# Substitutions in a minibinder against a polymerase beta nucleotidyltransferase domain-containing protein

Target sequence: MLKQLAPLLKRAKKDKDIVAVMLFGSAARGEKYRDIDVALVLRAGIDSGSMFDKRLDYLGEFSNLDIQIFNQLPLYIRQRILKEGKILLQNDTDALYDIAFDTIRAYEDFKSIYEGYLEAIENQYATA

Starting binder, 64 residues: RKFSKAFKKFYRKIKKIKNPSIILALLKFAANSGEDISDLASSLSELLGEDSSSDSIYFFFIIN

The two are predicted to dock like this:
Amino acid sequence: MLKQLAPLLKRAKKDKDIVAVMLFGSAARGEKYRDIDVALVLRAGIDSGSMFDKRLDYLGEFSNLDIQIFNQLPLYIRQRILKEGKILLQNDTDALYDIAFDTIRAYEDFKSIYEGYLEAIENQYATA
Amino acid sequence: RKFSKAFKKFYRKIKKIKNPSIILALLKFAANSGEDISDLASSLSELLGEDSSSDSIYFFFIIN
Repeated sequence: MLKQLAPLLKRAKKDKDIVAVMLFGSAARGEKYRDIDVALVLRAGIDSGSMFDKRLDYLGEFSNLDIQIFNQLPLYIRQRILKEGKILLQNDTDALYDIAFDTIRAYEDFKSIYEGYLEAIENQYATA
Repeated sequence: RKFSKAFKKFYRKIKKIKNPSIILALLKFAANSGEDISDLASSLSELLGEDSSSDSIYFFFIIN
């Protein structure tokens, strides 16, 4: 059990901007780790400056954790956190499902297009 | 089996999706979030390994 997470989760449970808190990276995979990677999943509609301030505020209080704002991560990383991460806290399950729905659909649509492109390239060379 | 209100809303959105990879990923996420749907996700995963036609997916949702 990662006892370093308890103070973070206690604060995050009371934070109205936070939809969920997710563990990711090597700690979530049960591997050897130096840092504990935590993603704060925030509500839609929060401006980027406020998200940046939120990240800095949490990093200042919980300096032993590598804290990221889920909403500002690249699509590939966001989908990987949803797929492989552990949900440490769920403040709003409806909002979390909406975020997951949009993220996973966007990633799988992109992945399907990219894989089709690679197949077209392979077929082109196969006729040579 | 009784599903949470949040999952019932989520599942209704999932049923409208045509892409089986998206459906499977969404169901696996719901299972990771605490819904008791691992059997549903496993059944779909097996179906996609054998036959991923839209008719097969449609019947999957009718049966389940």

The site on this nucleotidyltransferase domain-containing protein is mostly helical. Target Tyr97 and Phe101 present aromatic surfaces beside a hydrophobic patch formed by Leu82, Ile87, Leu96, Ala100 and Ile104, with charged Asp94, Asp98, Arg105 and Glu108 nearby. The starting binder meets this surface mainly through Ala6, Phe10 and Lys13 of helix 1, Ile17 of the following loop, and Ile22, Leu26, Phe29, Ala30, Asn32 and Ser33 of helix 2.

All structures here are predictions, and the binding outcomes are computed from them, not measured. Each step modifies the best design so far, called the baseline.

## Step 1: F10Y

For F10Y, the model expects binding to rise. Binder Phe10 in helix 1 lies against target Tyr97 and Phe101, and tyrosine keeps those contacts while adding a hydroxyl to the ring. Elsewhere, binder Ala6 gains contact with target Asp94, and binder Ile17 with target Arg105. No hydrogen bond from the hydroxyl to the target appears, so the benefit may come from a subtly better seating of the helix. Tyr10 enters the baseline.

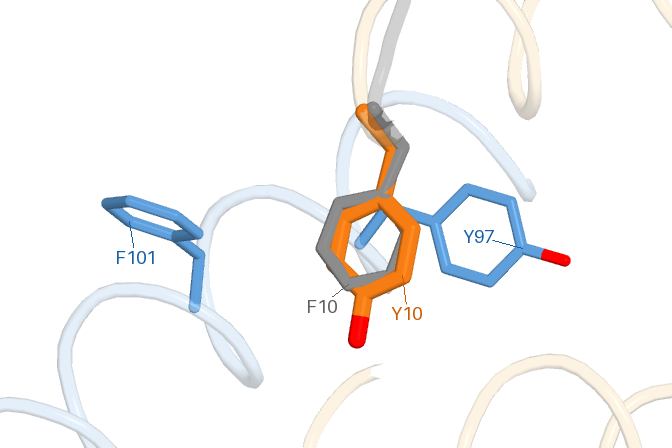
F10Y beside target Tyr97 and Phe101, with the old side chain in gray, the new one in orange and target residues in blue. The close-ups each come from a single predicted structure, whose polar contacts are dashed; the text counts only contacts that most of the models share.

## Step 2: K9H/Y10F

Swapping in K9H/Y10F is predicted to make a weaker binder. In helix 1, binder Lys9 forms a salt bridge with target Asp94, which the shorter, mostly neutral histidine only grazes. Phe10 still meets target Tyr97 and Phe101, but binder Ala6 loses its contact with Asp94. Since Y10F undoes the previous gain, the decline cannot be assigned to the missing salt bridge alone. The baseline is unchanged.

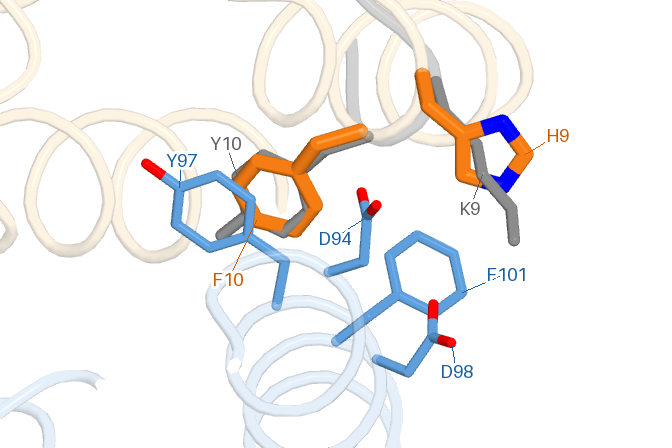
K9H/Y10F with target Asp94, Tyr97, Asp98 and Phe101.

## Step 3: Y10H/F29T

Relative to the baseline, Y10H/F29T sharply lowers predicted affinity. Binder Phe29 in helix 2 normally rests on target Leu82, Ile87, Leu96, Tyr97 and Ala100, while Tyr10 covers target Tyr97 and Phe101. The variant cannot be placed reliably, so its contacts are unknown. Both replacements are smaller and more polar, and either could leave hydrophobic surface poorly covered. Neither is kept.

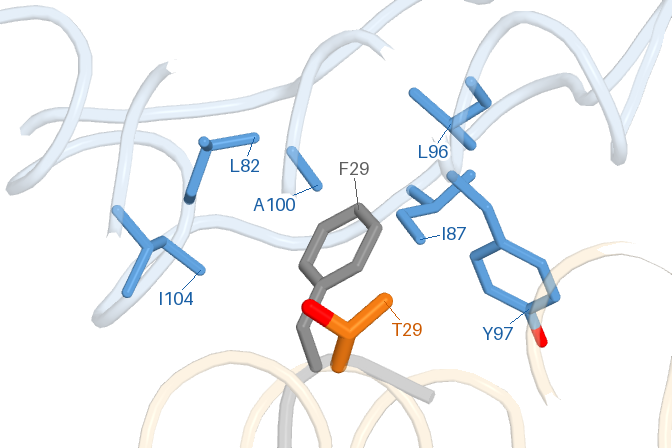
F29T, with the variant laid onto the earlier design's pose, among target Leu82, Ile87, Leu96, Tyr97, Ala100 and Ile104.

## Step 4: Y10I

The Y10I variant is predicted to be far less able to bind the target. With this substitution alone, the model no longer settles on a binding mode. Isoleucine is hydrophobic, but its branched side chain lacks the reach and flat face that binder Tyr10 offers target Tyr97 and Phe101. Position 10 therefore seems to need a large aromatic ring, and the tyrosine stays.

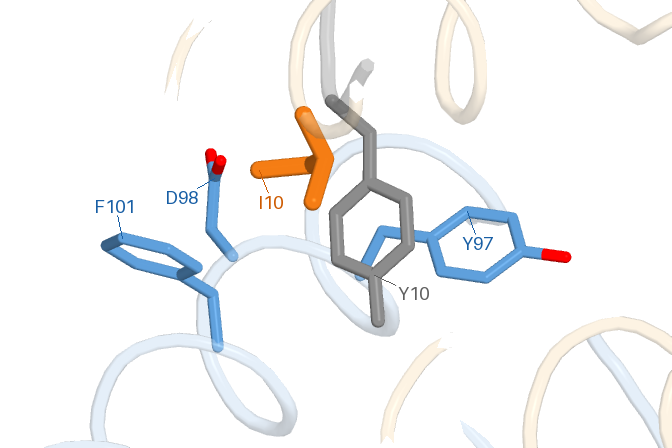
Y10I near target Tyr97, Asp98 and Phe101.

## Step 5: K9E/Y10F

K9E/Y10F may render the binder much less potent at binding than the baseline. Binder Phe10 retains the aromatic contacts, but Glu9 gives up the salt bridge to target Asp94 and finds no lasting partner. The variant differs from that of step 2 only at position 9 and fares worse, which suggests that a negative charge is unwelcome near target Asp94 and Asp98. It is discarded.

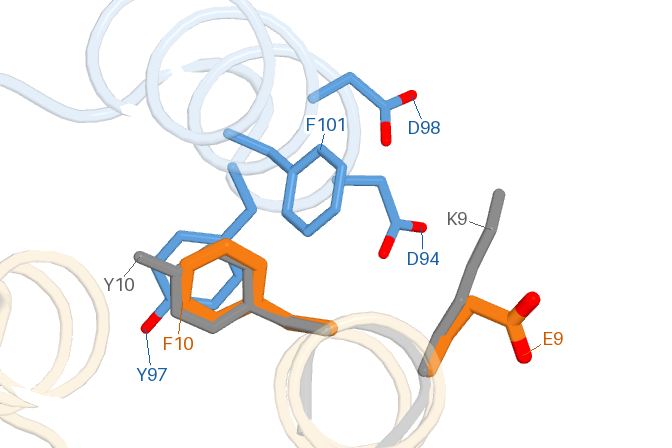
K9E/Y10F with target Asp94, Tyr97, Asp98 and Phe101.

## Step 6: I17E/I22T

For I17E/I22T, the prediction is better binding. In the binder's loop, Glu17 preserves the packing of isoleucine against target Phe101 and Arg105 and adds a salt bridge to the arginine. In helix 2, Ile22 lies against target Glu108, whereas Thr22 contacts Arg105 and hydrogen-bonds to target Asp109.

Other contacts form as well: binder Lys9 pairs with target Asp98, binder Ile14 reaches target Phe101, and binder Ser21 hydrogen-bonds to target Glu108. Binder Asn32 loses its hydrogen bond to the backbone of target Gly85. Polar side chains plausibly suit this charged end of the site better than isoleucines, although their individual contributions are unresolved. Both join the baseline.

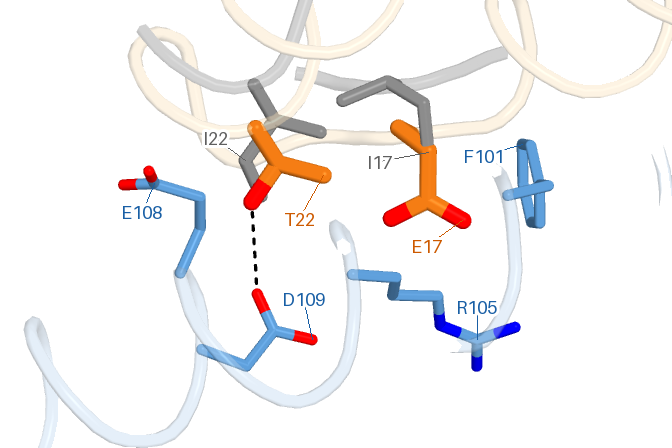
I17E/I22T with target Phe101, Arg105, Glu108 and Asp109.

## Step 7: K13V/L26Y

With K13V/L26Y, the model expects binding to fall steeply. Binder Lys13 in helix 1 does double duty, pairing its amine with target Asp98 and laying its carbon chain on target Phe101. Binder Leu26 in helix 2 sits against target Phe101 and Ile104. The variant has no dependable pose. Valine cannot form the salt bridge and tyrosine may crowd the leucine's space, but either change could be responsible. The baseline stands.

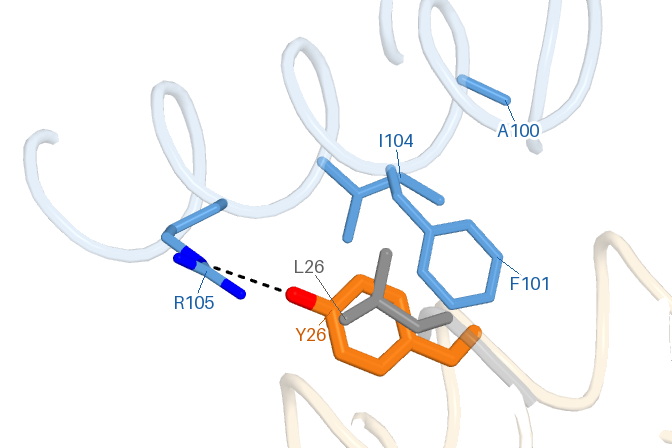
L26Y near target Ala100, Phe101, Ile104 and Arg105.

## Step 8: K9N/I14F

Introducing K9N/I14F is expected to weaken binding. Binder Lys9 bridges to target Asp94 and Asp98 in this baseline, while neutral Asn9 only brushes Asp94. Further along helix 1, Phe14 contacts target Phe101 as Ile14 does, with no new partner for its larger ring. The lost charge is a plausible cause, though an effect of the added bulk cannot be excluded. The pair is dropped.

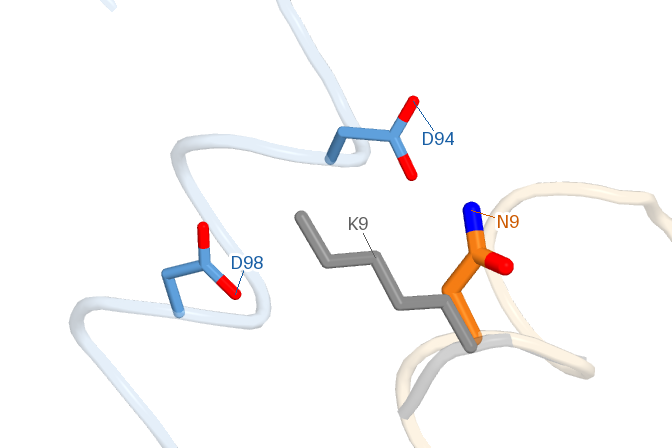
K9N beside target Asp94 and Asp98.

## Step 9: S21Y/L26V

Compared with the baseline, S21Y/L26V lowers predicted affinity. In helix 2, binder Tyr21 scarcely reaches target Glu108, losing the hydrogen bond made by serine. Val26 still touches target Phe101 and Ile104, though with a shorter side chain than leucine. Binder Glu35 gains a hydrogen bond to target Tyr97, but binder Ala6 loses contact with target Asp94 and the Lys9 salt bridges disappear. These distant changes suggest a shift in how the binder sits. Neither substitution is retained.

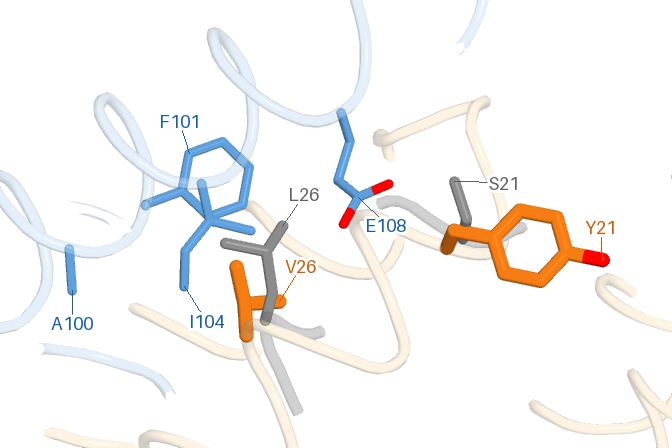
S21Y/L26V with target Ala100, Phe101, Ile104 and Glu108.

## Step 10: K13Y/F29M

The K13Y/F29M variant is expected to bind far less well, and its placement on the target is uncertain. Tyrosine removes the charge that binder Lys13 directs at target Asp98. Methionine keeps position 29 hydrophobic, but a flexible chain may not fill the patch covered by the phenylalanine ring, which in this baseline extends to target Ile104. The two effects cannot be separated, and the baseline keeps Lys13 and Phe29.

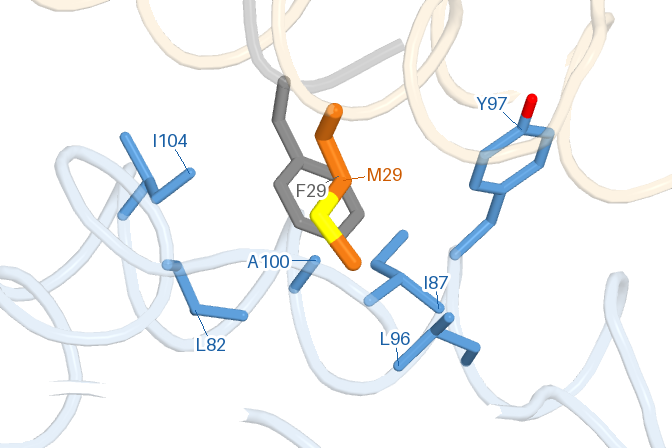
F29M among target Leu82, Ile87, Leu96, Tyr97, Ala100 and Ile104.

## Step 11: L27G/S33V

L27G/S33V is predicted to make the binder more potent at binding. Both positions lie in helix 2, where residue 27 has no persistent target contact as either leucine or glycine. Binder Ser33 hydrogen-bonds to target Tyr97, and Val33 trades that bond for packing against Tyr97 and target Ile87. Binder Asn32 also gains a hydrogen bond to the backbone of target Leu82.

The gain comes despite the loss of the Lys9 salt bridges and of the contact between binder Ile14 and target Phe101. Wider coverage of the hydrophobic patch by valine is a reasonable explanation, but an indirect effect of glycine remains possible. Both are carried forward.

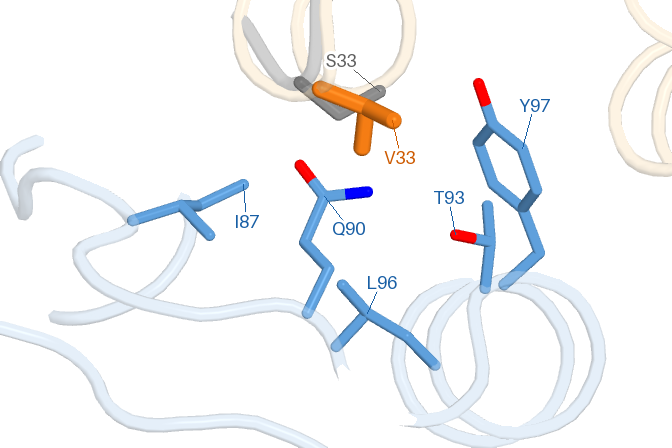
S33V with target Ile87, Gln90, Thr93, Leu96 and Tyr97.

## Step 12: K9H/K28F

For K9H/K28F, the forecast is much worse binding. Binder Lys9 now only skims target Asp94, and His9 makes similarly marginal contact with Asp94 and Asp98. In helix 2, binder Lys28 lightly touches target Lys83, while Phe28 has no stable partner. The clearer losses lie elsewhere in that helix: Ala25 leaves target Glu108, Ala30 leaves target Tyr97, and Asn32 loses its bond to the target backbone. Helix 2 may be less well seated, though the local contacts do not show why. The variant is set aside.

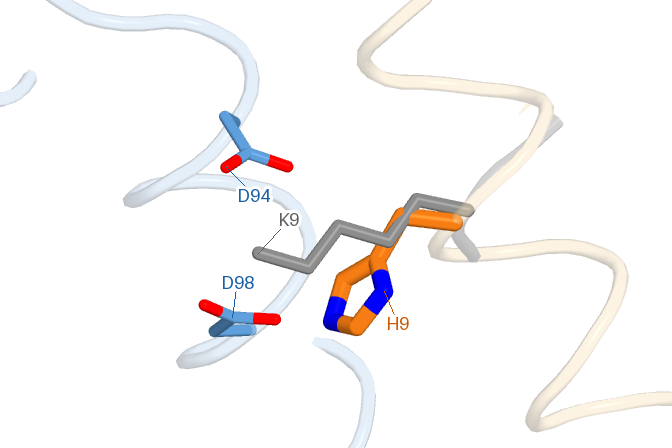
K9H beside target Asp94 and Asp98.

## Step 13: T22N/L26I

For T22N/L26I, the model expects a large drop in binding and finds no trustworthy pose. In the baseline, binder Thr22 lies against target Arg105 and Glu108, and Leu26 against target Phe101 and Ile104. Asparagine lacks threonine's methyl group, and isoleucine moves the branch point of residue 26 toward the backbone. Shape may matter closely along this face of helix 2, although neither change is tested alone. The baseline is retained.

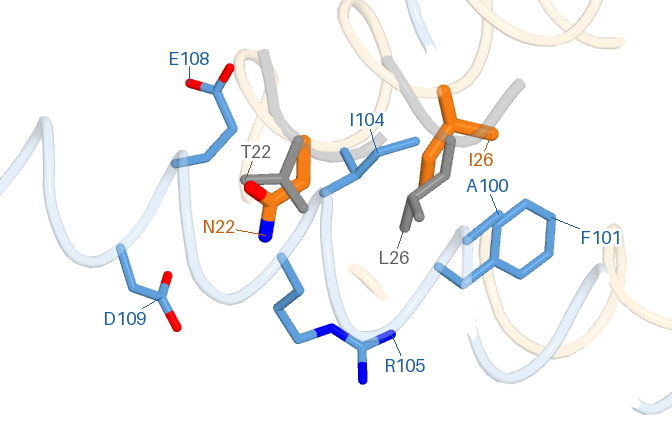
T22N/L26I near target Ala100, Phe101, Ile104, Arg105, Glu108 and Asp109.

## Step 14: A25K/S38D

Swapping in A25K/S38D leaves predicted binding about the same. Binder Lys25 keeps the contact of alanine with target Glu108 and adds a salt bridge, but it also brings positive charge close to target Lys111. Attraction and repulsion may roughly cancel. Position 38, in helix 3, stays out of regular contact as either serine or aspartate. The pair is not adopted.

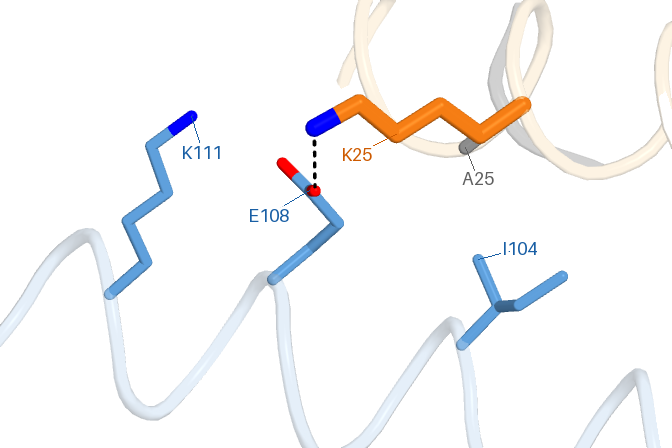
A25K with target Ile104, Glu108 and Lys111.

## Step 15: E35K

Against the baseline, E35K greatly lowers predicted affinity. Binder Glu35, in the loop after helix 2, makes only glancing contact with target Tyr97, and Lys35 makes no sustained contact. Binder Ala30 loses Tyr97, while Lys9 regains its salt bridges to target Asp94 and Asp98. These changes do not readily explain so large a decline. The charge reversal may disturb the loop or the binder's orientation, and Glu35 is kept.

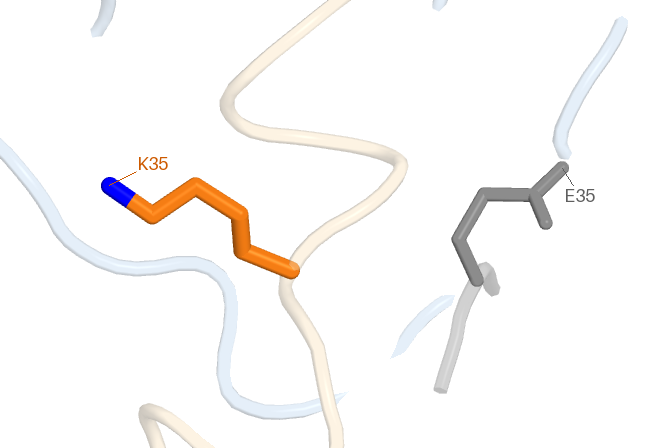
E35K, with the old binder laid onto the new pose and no target residue close enough to be drawn.

## Step 16: Y10F/R12K

The Y10F/R12K variant is predicted to be less able to bind. Binder Phe10 still lies on target Tyr97 and Phe101, and position 12 in helix 1 does not engage the target steadily as either arginine or lysine. Binder Lys9 gains a salt bridge to target Asp98 and Glu35 settles against Tyr97, but Phe29 loses target Ile87 and Ala30 loses Tyr97. The result agrees with the preference for tyrosine in step 1, although R12K may contribute. The baseline is unchanged.

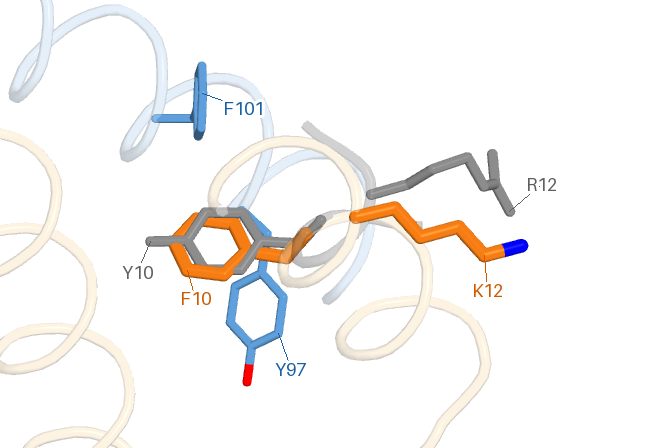
Y10F/R12K with target Tyr97 and Phe101.

## Final design

The best design is that of step 11, carrying F10Y/I17E/I22T/L27G/S33V. It is predicted to bind far better than the starting binder, with a confidently modelled interface.

Final sequence: RKFSKAFKKYYRKIKKEKNPSTILALGKFAANVGEDISDLASSLSELLGEDSSSDSIYFFFIIN

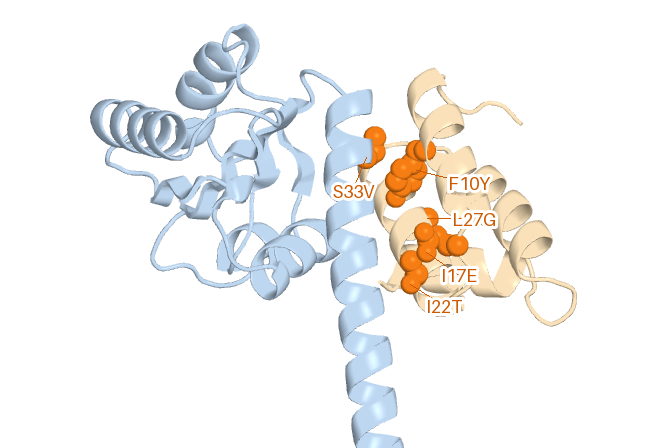
The whole final complex, with the target in pale blue, the binder in pale orange and side chains that differ from the start as orange spheres.

## What the predictions favor at this site

The predictions favor close hydrophobic packing around target Tyr97 and Phe101. Binder position 10 does best with tyrosine, ahead of phenylalanine and far ahead of isoleucine. Binder Phe29 spans the patch from target Leu82 to Ile104, Leu26 fits against Phe101 and Ile104, and Val33 covers Ile87 and Tyr97. Ala6, Phe7 and Ala30 of the binder complete the packing around Tyr97. Every variant replacing Lys13, Leu26 or Phe29 is predicted to bind worse, though each includes a second substitution.

Around this core, the favored side chains complement the target's polar groups: Lys13 for target Asp98, Glu17 for target Arg105, Ser21 for target Glu108, and Asn32 for the backbone of target Leu82. Small, polar Thr22 lies against target Arg105 and Glu108. Lysine remains the preferred residue at binder position 9, even though its salt bridges come and go.

The changes to avoid are loss of the large rings at binder positions 10 and 29, an acid at position 9, and lysine in place of Glu35. An extra salt bridge does not by itself secure better predicted binding, particularly when it brings like charges together or coincides with lost packing on target Tyr97.